Side-chain replacements in a minibinder against a Roseovarius N-acetyltransferase

The starting design is a 67-residue minibinder that lies against its target, a Roseovarius N-acetyltransferase, mainly through its second helix and the following loop. All structures and changes in binding described here come from computation, not experiment.

Target sequence: MSQSLTALRPVAERDHPVLSELRQDVVLQRMLLGAAEPITEPVADWLTRRAAAGWIMTVTDAADTCLGYVQLFDRHDNNRTAWFGICLALQARGRGHGRAATLQTLEIARTEMNLRKVSLKVRADNPASRLYSRLGFRAVGTQRAEYDDGATLHDVVIMEYLFDGRSAA

Starting binder sequence: MSKFEKILEKVAPEMKNADEETQELLIDNVYDYFLGGYQVKEIKDMTDEEVEELVKAVKEYYKENFK

Predicted structure:
């Protein structure tokens, strides 16, 4: 159970400045396997691509403040699988929002999108992998020297969540 | 004492006496700090300043919600 009021809602135009800041934050993007250089693509264009090819929602607190976003992408209709991504602003961290947003996304994946499995990638040195494990994701492999942040090569762990009661590690 | 254990002690010094569910929630909230983006390095490699920032964020939430 989340210890804070966290909600997912469709992305609104008022969220765009926060989303733009997050996408332009190179330090943040390097931790999320993103671009090693500042992203210049307008956020509206990015959202159009995500609406066409996937699913994206704003993460909010109880006051409807935009805290960041979650995604399910690279959906495979036949296999009923997708990949999960999350990006949160600094002020949202450590307050249960990431945990709650992840669990809510998994519930939507199961009930609204009829997925059997949700996968994610996380840098091997990111402690968030421990939370994903505690939530029921299982590590299934490490891609060595997979992500180049422009200065250093990083290992990337692949984790999976299965909805058929076999997701727990 | 590991840096992770030091963080837990700073956030909730009484945690060792809390029930298992409260202890697990605290652990989840420490790791939640890294979920969704900002992670500098392995916890063992964090600077004292980075640790204090993490502790501040998690401690404020913990005290408001689990006193």
């Amino acid at each position: 159970m989340s210890q804070s009021l966290t909600a997912l809602r469709p992305v609104a135009e008022r969220d765009h400045p926060v989303l733009s800041e997050l996408r332009q934050d190179v330090v943040l993007q390097r931790m999320l396997l993103g671009a090693a250089e500042p992203i210049t693509e307008p956020v509206a264009d990015w959202l159009t691509r995500r609406a066409a090819a996937g699913w994206i929602m704003t993460v909010t607190d109880a006051a409807d403040t935009c805290l960041g976003y979650v995604q399910l992408f690279d959906r495979h209709d036949n296999n009923r699988t997708a990949w999960f991504g999350i990006c949160l602003a600094l002020q949202a961290r450590g307050r249960g929002h990431g945990r709650a947003a992840t669990l809510q996304t998994l519930e939507i994946a199961r009930t609204e999108m009829n997925l059997r499995k949700v996968s994610l990638k996380v840098r091997a040195d990111n402690p968030a992998s421990r939370l994903y494990s505690r939530l029921g994701f299982r590590a299934v492999g490490t891609q060595r020297a997979e992500y180049d942040d422009g200065a250093t090569l990083h290992d990337v762990v692949i984790m999976e969540y299965l909805f058929d009661g076999r997701s727990a590690a | 004492m590991s840096k992770f254990e030091k963080i837990l002690e700073k956030v909730a010094p009484e945690m060792k006496n809390a029930d298992e569910e409260t202890q697990e929630l605290l652990i989840d909230n420490v790791y939640d700090y890294f979920l969704g983006g900002y992670q500098v390095k392995e916890i063992k490699d964090m600077t004292d300043e980075e640790v204090e920032e993490l502790v501040k964020a998690v401690k404020e939430y913990y005290k408001e919600n689990f006193k």

On helix 2, binder D28 forms salt bridges with target R99 and R134, and binder D32 hydrogen bonds to the target backbone at G94, R95, G96, G98 and R99. Binder Y31, F34 and L35 cover parts of the target helix running from P127 to R134, while helix 3 meets target R95. Each variant is compared with the reference, the best design up to that point.

In a word, the prediction for L35->I + E60->K is worse. Binder L35 nestles among target I86, G98, L131 and Y132, and E60 pairs with target R95. The variant cannot be placed reliably on the target. Isoleucine may fit the hydrophobic site poorly, or lysine may repel the arginine.

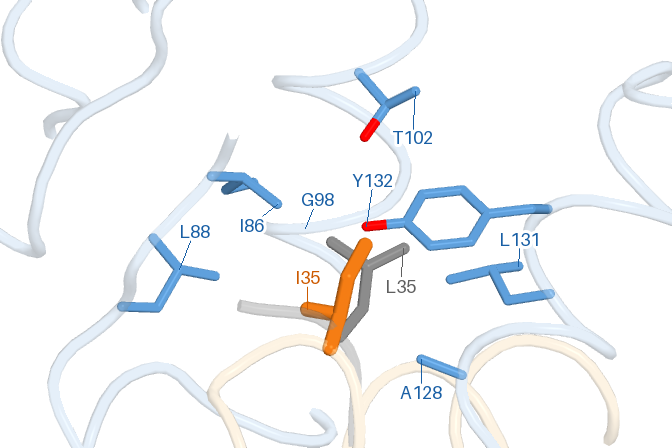
L35->I near target I86, G98, L131 and Y132, with the old side chain gray, the new one orange and target residues blue. In every panel, a dashed line is a polar contact in that particular model; only those that persist from model to model count as bonds in the text.

Predicted affinity after E24->K + V58->I stands below that of the reference. Binder E24 hydrogen bonds through its backbone to target R134, and V58 grazes target G94. The variant's placement is uncertain. A positive charge beside R134 is a plausible liability, though the larger isoleucine may contribute.

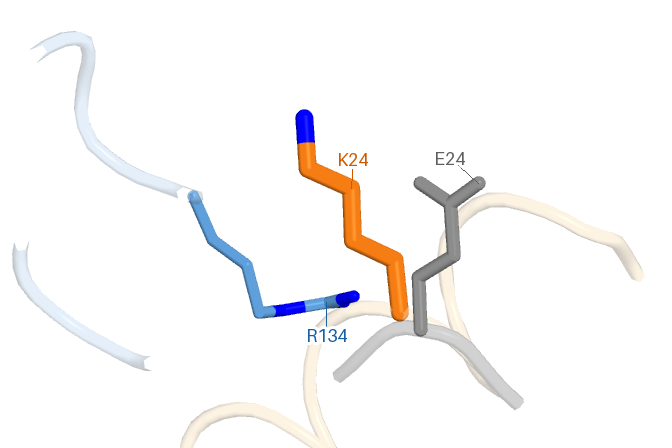
E24->K beside target R134.

The model suggests that Q39->V raises affinity. Binder Q39, in the loop, rests on target M31, whereas valine keeps no consistent contact. The contacts do not explain the gain, although a β-branched residue might favor a useful loop shape. This variant becomes the reference.

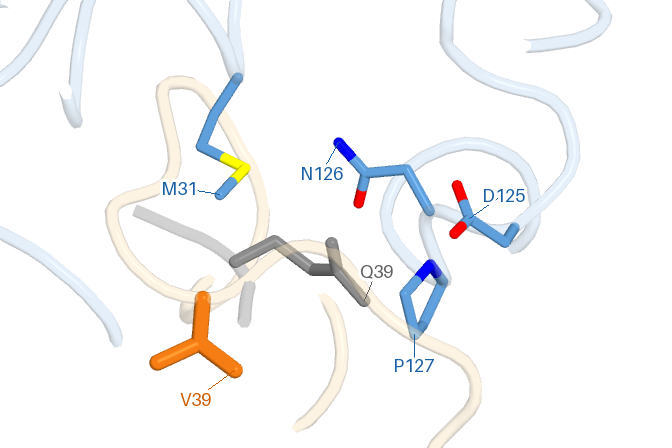
Q39->V with target M31, D125, N126 and P127.

With I43->K in the binder, predicted affinity falls sharply. Binder I43 lies against target P127, and the lysine variant has no dependable binding geometry. The nonpolar proline ring probably suits a compact hydrophobic partner better than a flexible, charged one.

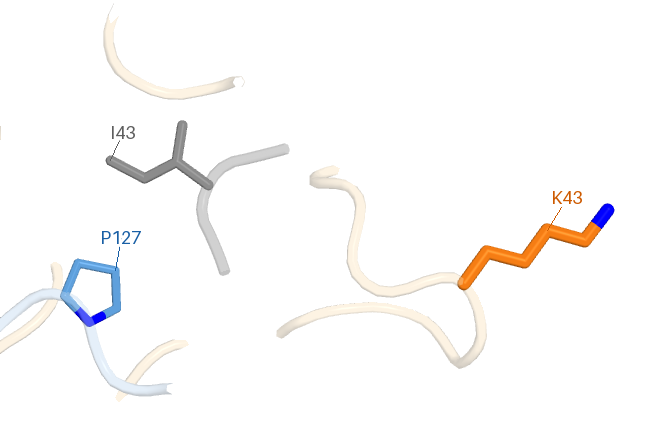
I43->K near target P127, with the variant overlaid on the earlier design's pose.

The computed verdict on E24->Y + K41->N is much worse. In the reference, binder E24 has a salt bridge to target R134 as well as its backbone hydrogen bond, and K41 brushes target D125 and P127. No clear arrangement emerges for the variant. Tyrosine's bulk or the loss of either charge could be responsible.

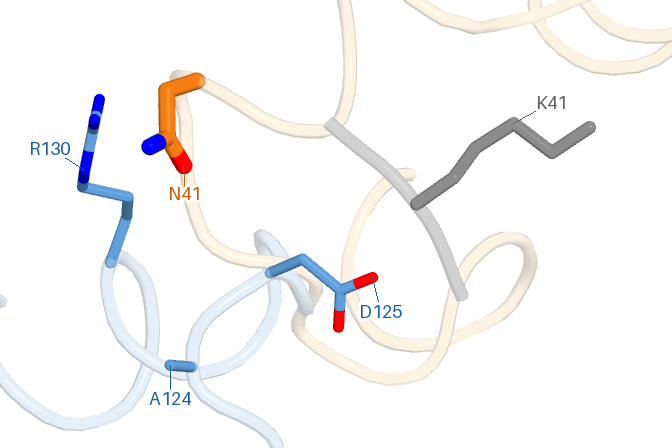
K41->N near target A124, D125 and R130, with the variant overlaid on the earlier design's pose.

Modelled affinity after G37->I stands far below that of the reference. Binder G37 sits in the loop, just touching target L28, M31, L32 and R93, and the variant cannot be positioned with confidence. The site may lack room for isoleucine, or the loop may need backbone angles that glycine adopts more easily.

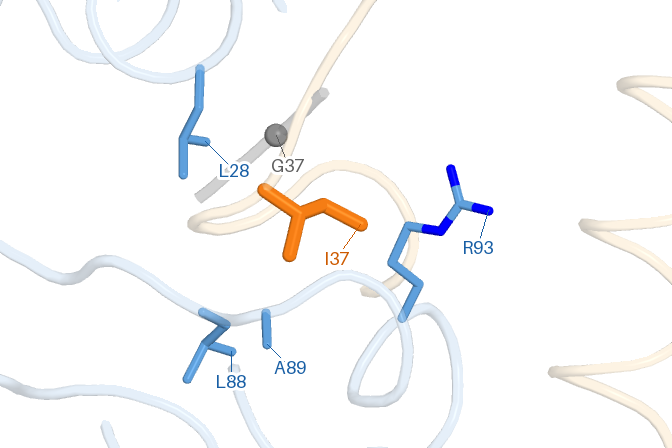
G37->I among target L28, L88, A89 and R93.

The model suggests that Y33->A leaves affinity much lower. Binder Y33 covers target R93 and G94, and with alanine the binding mode becomes uncertain. A broad ring can lie along an arginine and against exposed glycine backbone, a surface that a methyl group probably cannot cover.

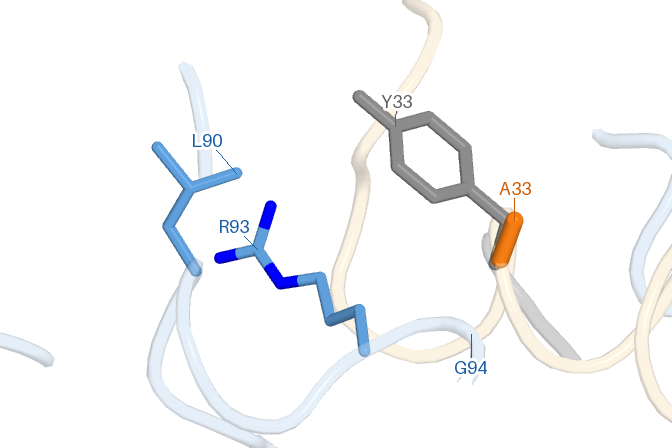
Y33->A with target L90, R93 and G94.

When K41->Q + V58->L enters the binder, predicted affinity falls. Both positions keep their light contacts, 41 with target D125 and P127 and 58 with target G94. Binder A57 settles onto target R95, while binder Y38 leaves target L28. Losing a positive charge near D125 may matter, but so may reshaping helix 3.

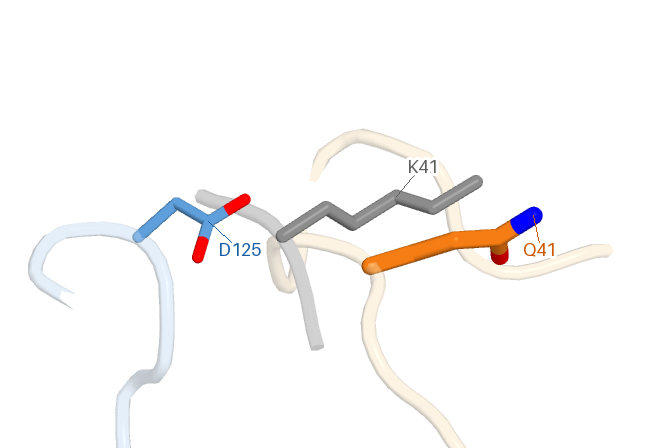
K41->Q beside target D125.

The prediction for N29->R comes out much worse. Binder N29 skims target G94, R95 and G96, and the arginine variant finds no well-defined position. A long, positive side chain may crowd this loop, be repelled by R95 or disturb the neighboring hydrogen bonds of binder D32.

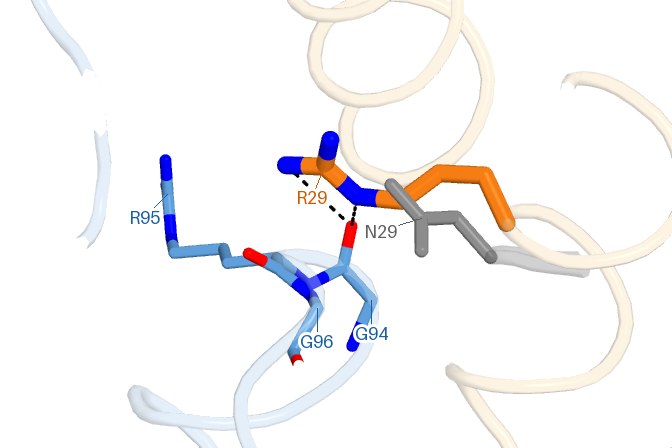
N29->R against target G94, R95 and G96.

Computed affinity after E24->A + N29->T stands above that of the reference. Binder A24 gives up the salt bridge to target R134 but retains the backbone hydrogen bond, and T29 grazes only target G94. Binder Y38 loses its hydrogen bond to target D25. Alanine's preference for helices or threonine's compactness could help, but neither is tested alone. Both are carried into the new reference.

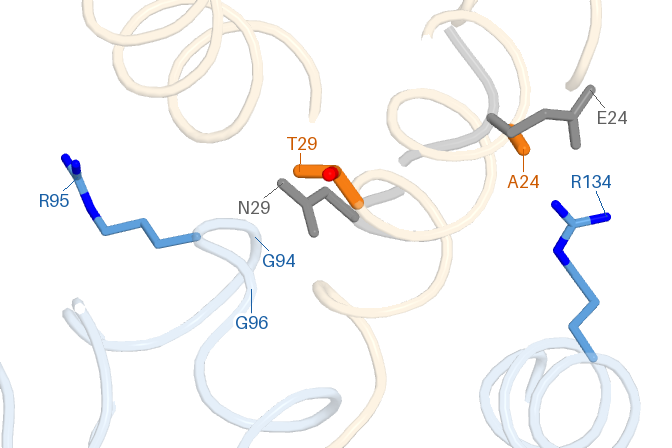
E24->A + N29->T with target G94, R95, G96 and R134.

The model suggests that V40->G leaves affinity about where it was. Binder V40 contacts target M31, R123 and N126, with a backbone hydrogen bond to R123, whereas glycine only brushes M31, R123 and D125. Binder Y38 leaves target L90, moves onto M31 and R123, and hydrogen bonds to the latter, perhaps compensating for the valine. The reference is unchanged.

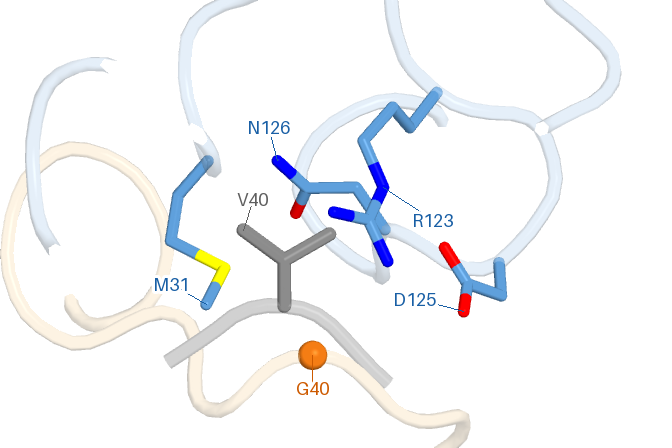
V40->G with target M31, R123, D125 and N126.

Putting F34->L + A57->G into the binder lowers predicted affinity greatly. Binder F34 rests on target P127 and A128, and A57 lies at the edge of target R93 and G94. The variant's placement is unreliable. Leucine lacks a flat face to offer the proline, and glycine may loosen helix 3; either could account for the loss.

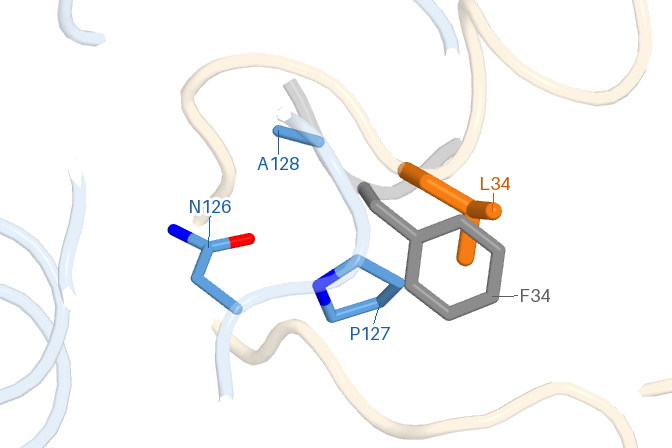
F34->L near target N126, P127 and A128.

In a word, V40->A is predicted to be worse. Alanine keeps the contact with target M31 but loses those with R123 and N126, and binder Y31 slips off target P127. Unlike glycine, it brings no new contacts from binder Y38, so it may give up valine's packing without compensation.

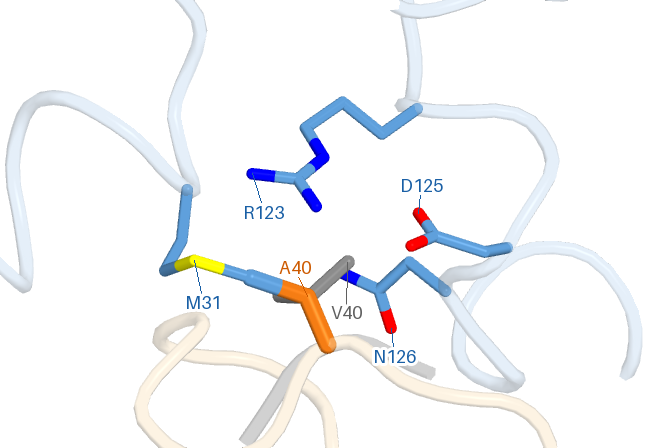
V40->A with target M31, R123, D125 and N126.

Expected affinity after A57->V stands above that of the reference. Both residues touch target R93 and G94 only lightly, but binder Y38 now packs against and hydrogen bonds to target D25. The larger side chain may seat helix 3 more snugly, though the link is indirect. V57 joins the reference.

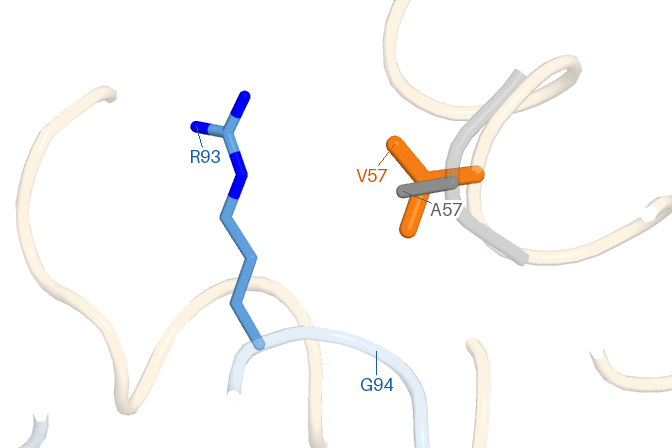
A57->V beside target R93 and G94.

The model suggests that I27->T + D28->N lowers affinity. Binder T27 still meets target R134, and N28 still lies against target R99 and L131, but the salt bridges to R99 and R134 give way to a hydrogen bond with R134. Binder E64 gains a salt bridge to target R95. Removing the charge between the arginines is the likelier cause, although the more polar threonine may contribute.

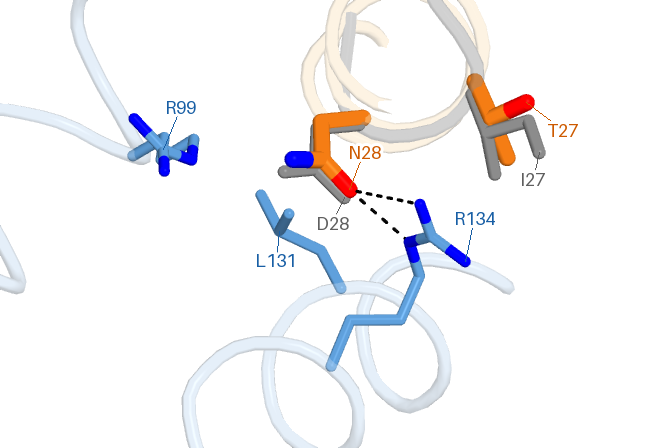
I27->T + D28->N with target R99, L131 and R134.

With V40->G + K63->E in the binder, predicted affinity rises. Glycine again relinquishes valine's packing, and binder Y38 moves from target D25 and L28 to M31 and R123, hydrogen bonding to R123. Binder position 63 has no lasting target contact either way. Since V40->G alone was neutral in an earlier reference, the gain may reflect the glutamate's longer-range attraction to this arginine-rich surface, or the changed background. Both replacements are kept.

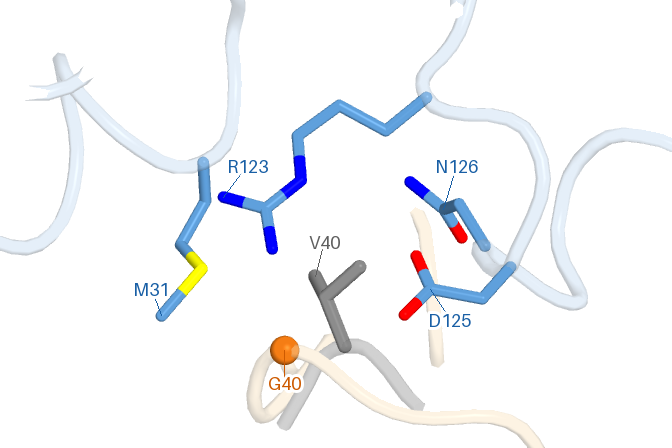
V40->G in this variant, with target M31, R123, D125 and N126.

The computed outcome for L25->T + K41->I is much worse. Binder L25 rests on target M1, a contact that threonine does not hold, while I41 grazes target D125 and P127 as lysine did. Binder Y38 loses its packing on target R123 and its hydrogen bonds to R123 and D125. New contacts from binder L35, G36 and Y61 to target I86, L88 and R95, respectively, apparently fail to compensate. Either replacement could have unsettled the interface.

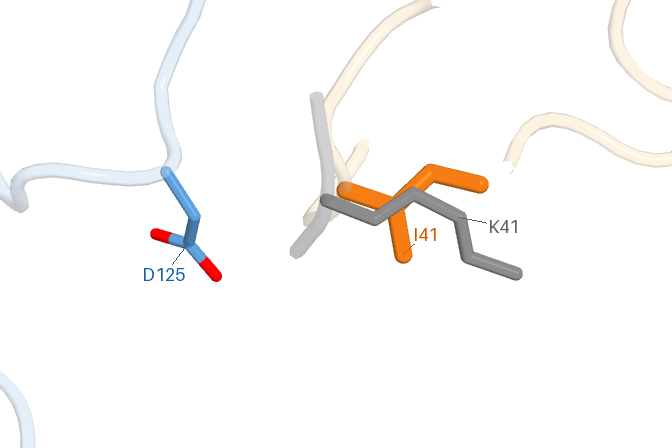
K41->I beside target D125.

The best design overall carries E24->A + N29->T + Q39->V + V40->G + A57->V + K63->E. It is predicted to bind far better than the starting design, with a confidently modelled interface.

Final binder sequence: MSKFEKILEKVAPEMKNADEETQALLIDTVYDYFLGGYVGKEIKDMTDEEVEELVKVVKEYYEENFK

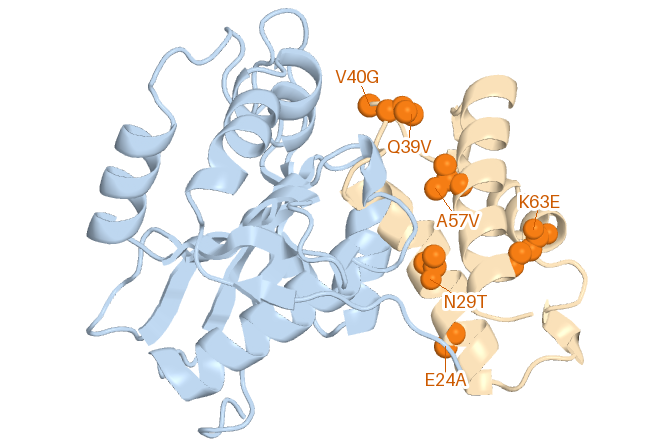
The final complex, with the target pale blue, the binder pale orange and side chains that differ from the start as orange spheres.

For this target, the predictions favor a binder helix that combines acidic anchors with hydrophobic cover. Binder D28 bridges target R99 and R134, and D32 engages the backbone from G94 to R99. Aromatic Y31 and F34, together with L35, cover the target's P127 helix, while Y33 lies over target R93 and G94. Of these roles, only that of Y33 is tested by a lone replacement.

In the binder loop, the predictions favor glycine at 37, valine at 39 and hydrophobic isoleucine at 43. Position 40 accepts valine or glycine, the latter accompanied by Y38 reaching target R123 and D125. Small residues appear to suit 24 and 29, and valine suits 57, where it finally packs on target R93. Binder E53 and E64 complete the interface by pairing with target R93 and R95.

The predictions disfavor arginine at binder position 29, lysine at 43, isoleucine at 37 and alanine at 33 or 40. More tentatively, since the evidence comes from paired replacements, they argue against neutralizing D28, replacing K41 or placing positive charge opposite the target's arginines.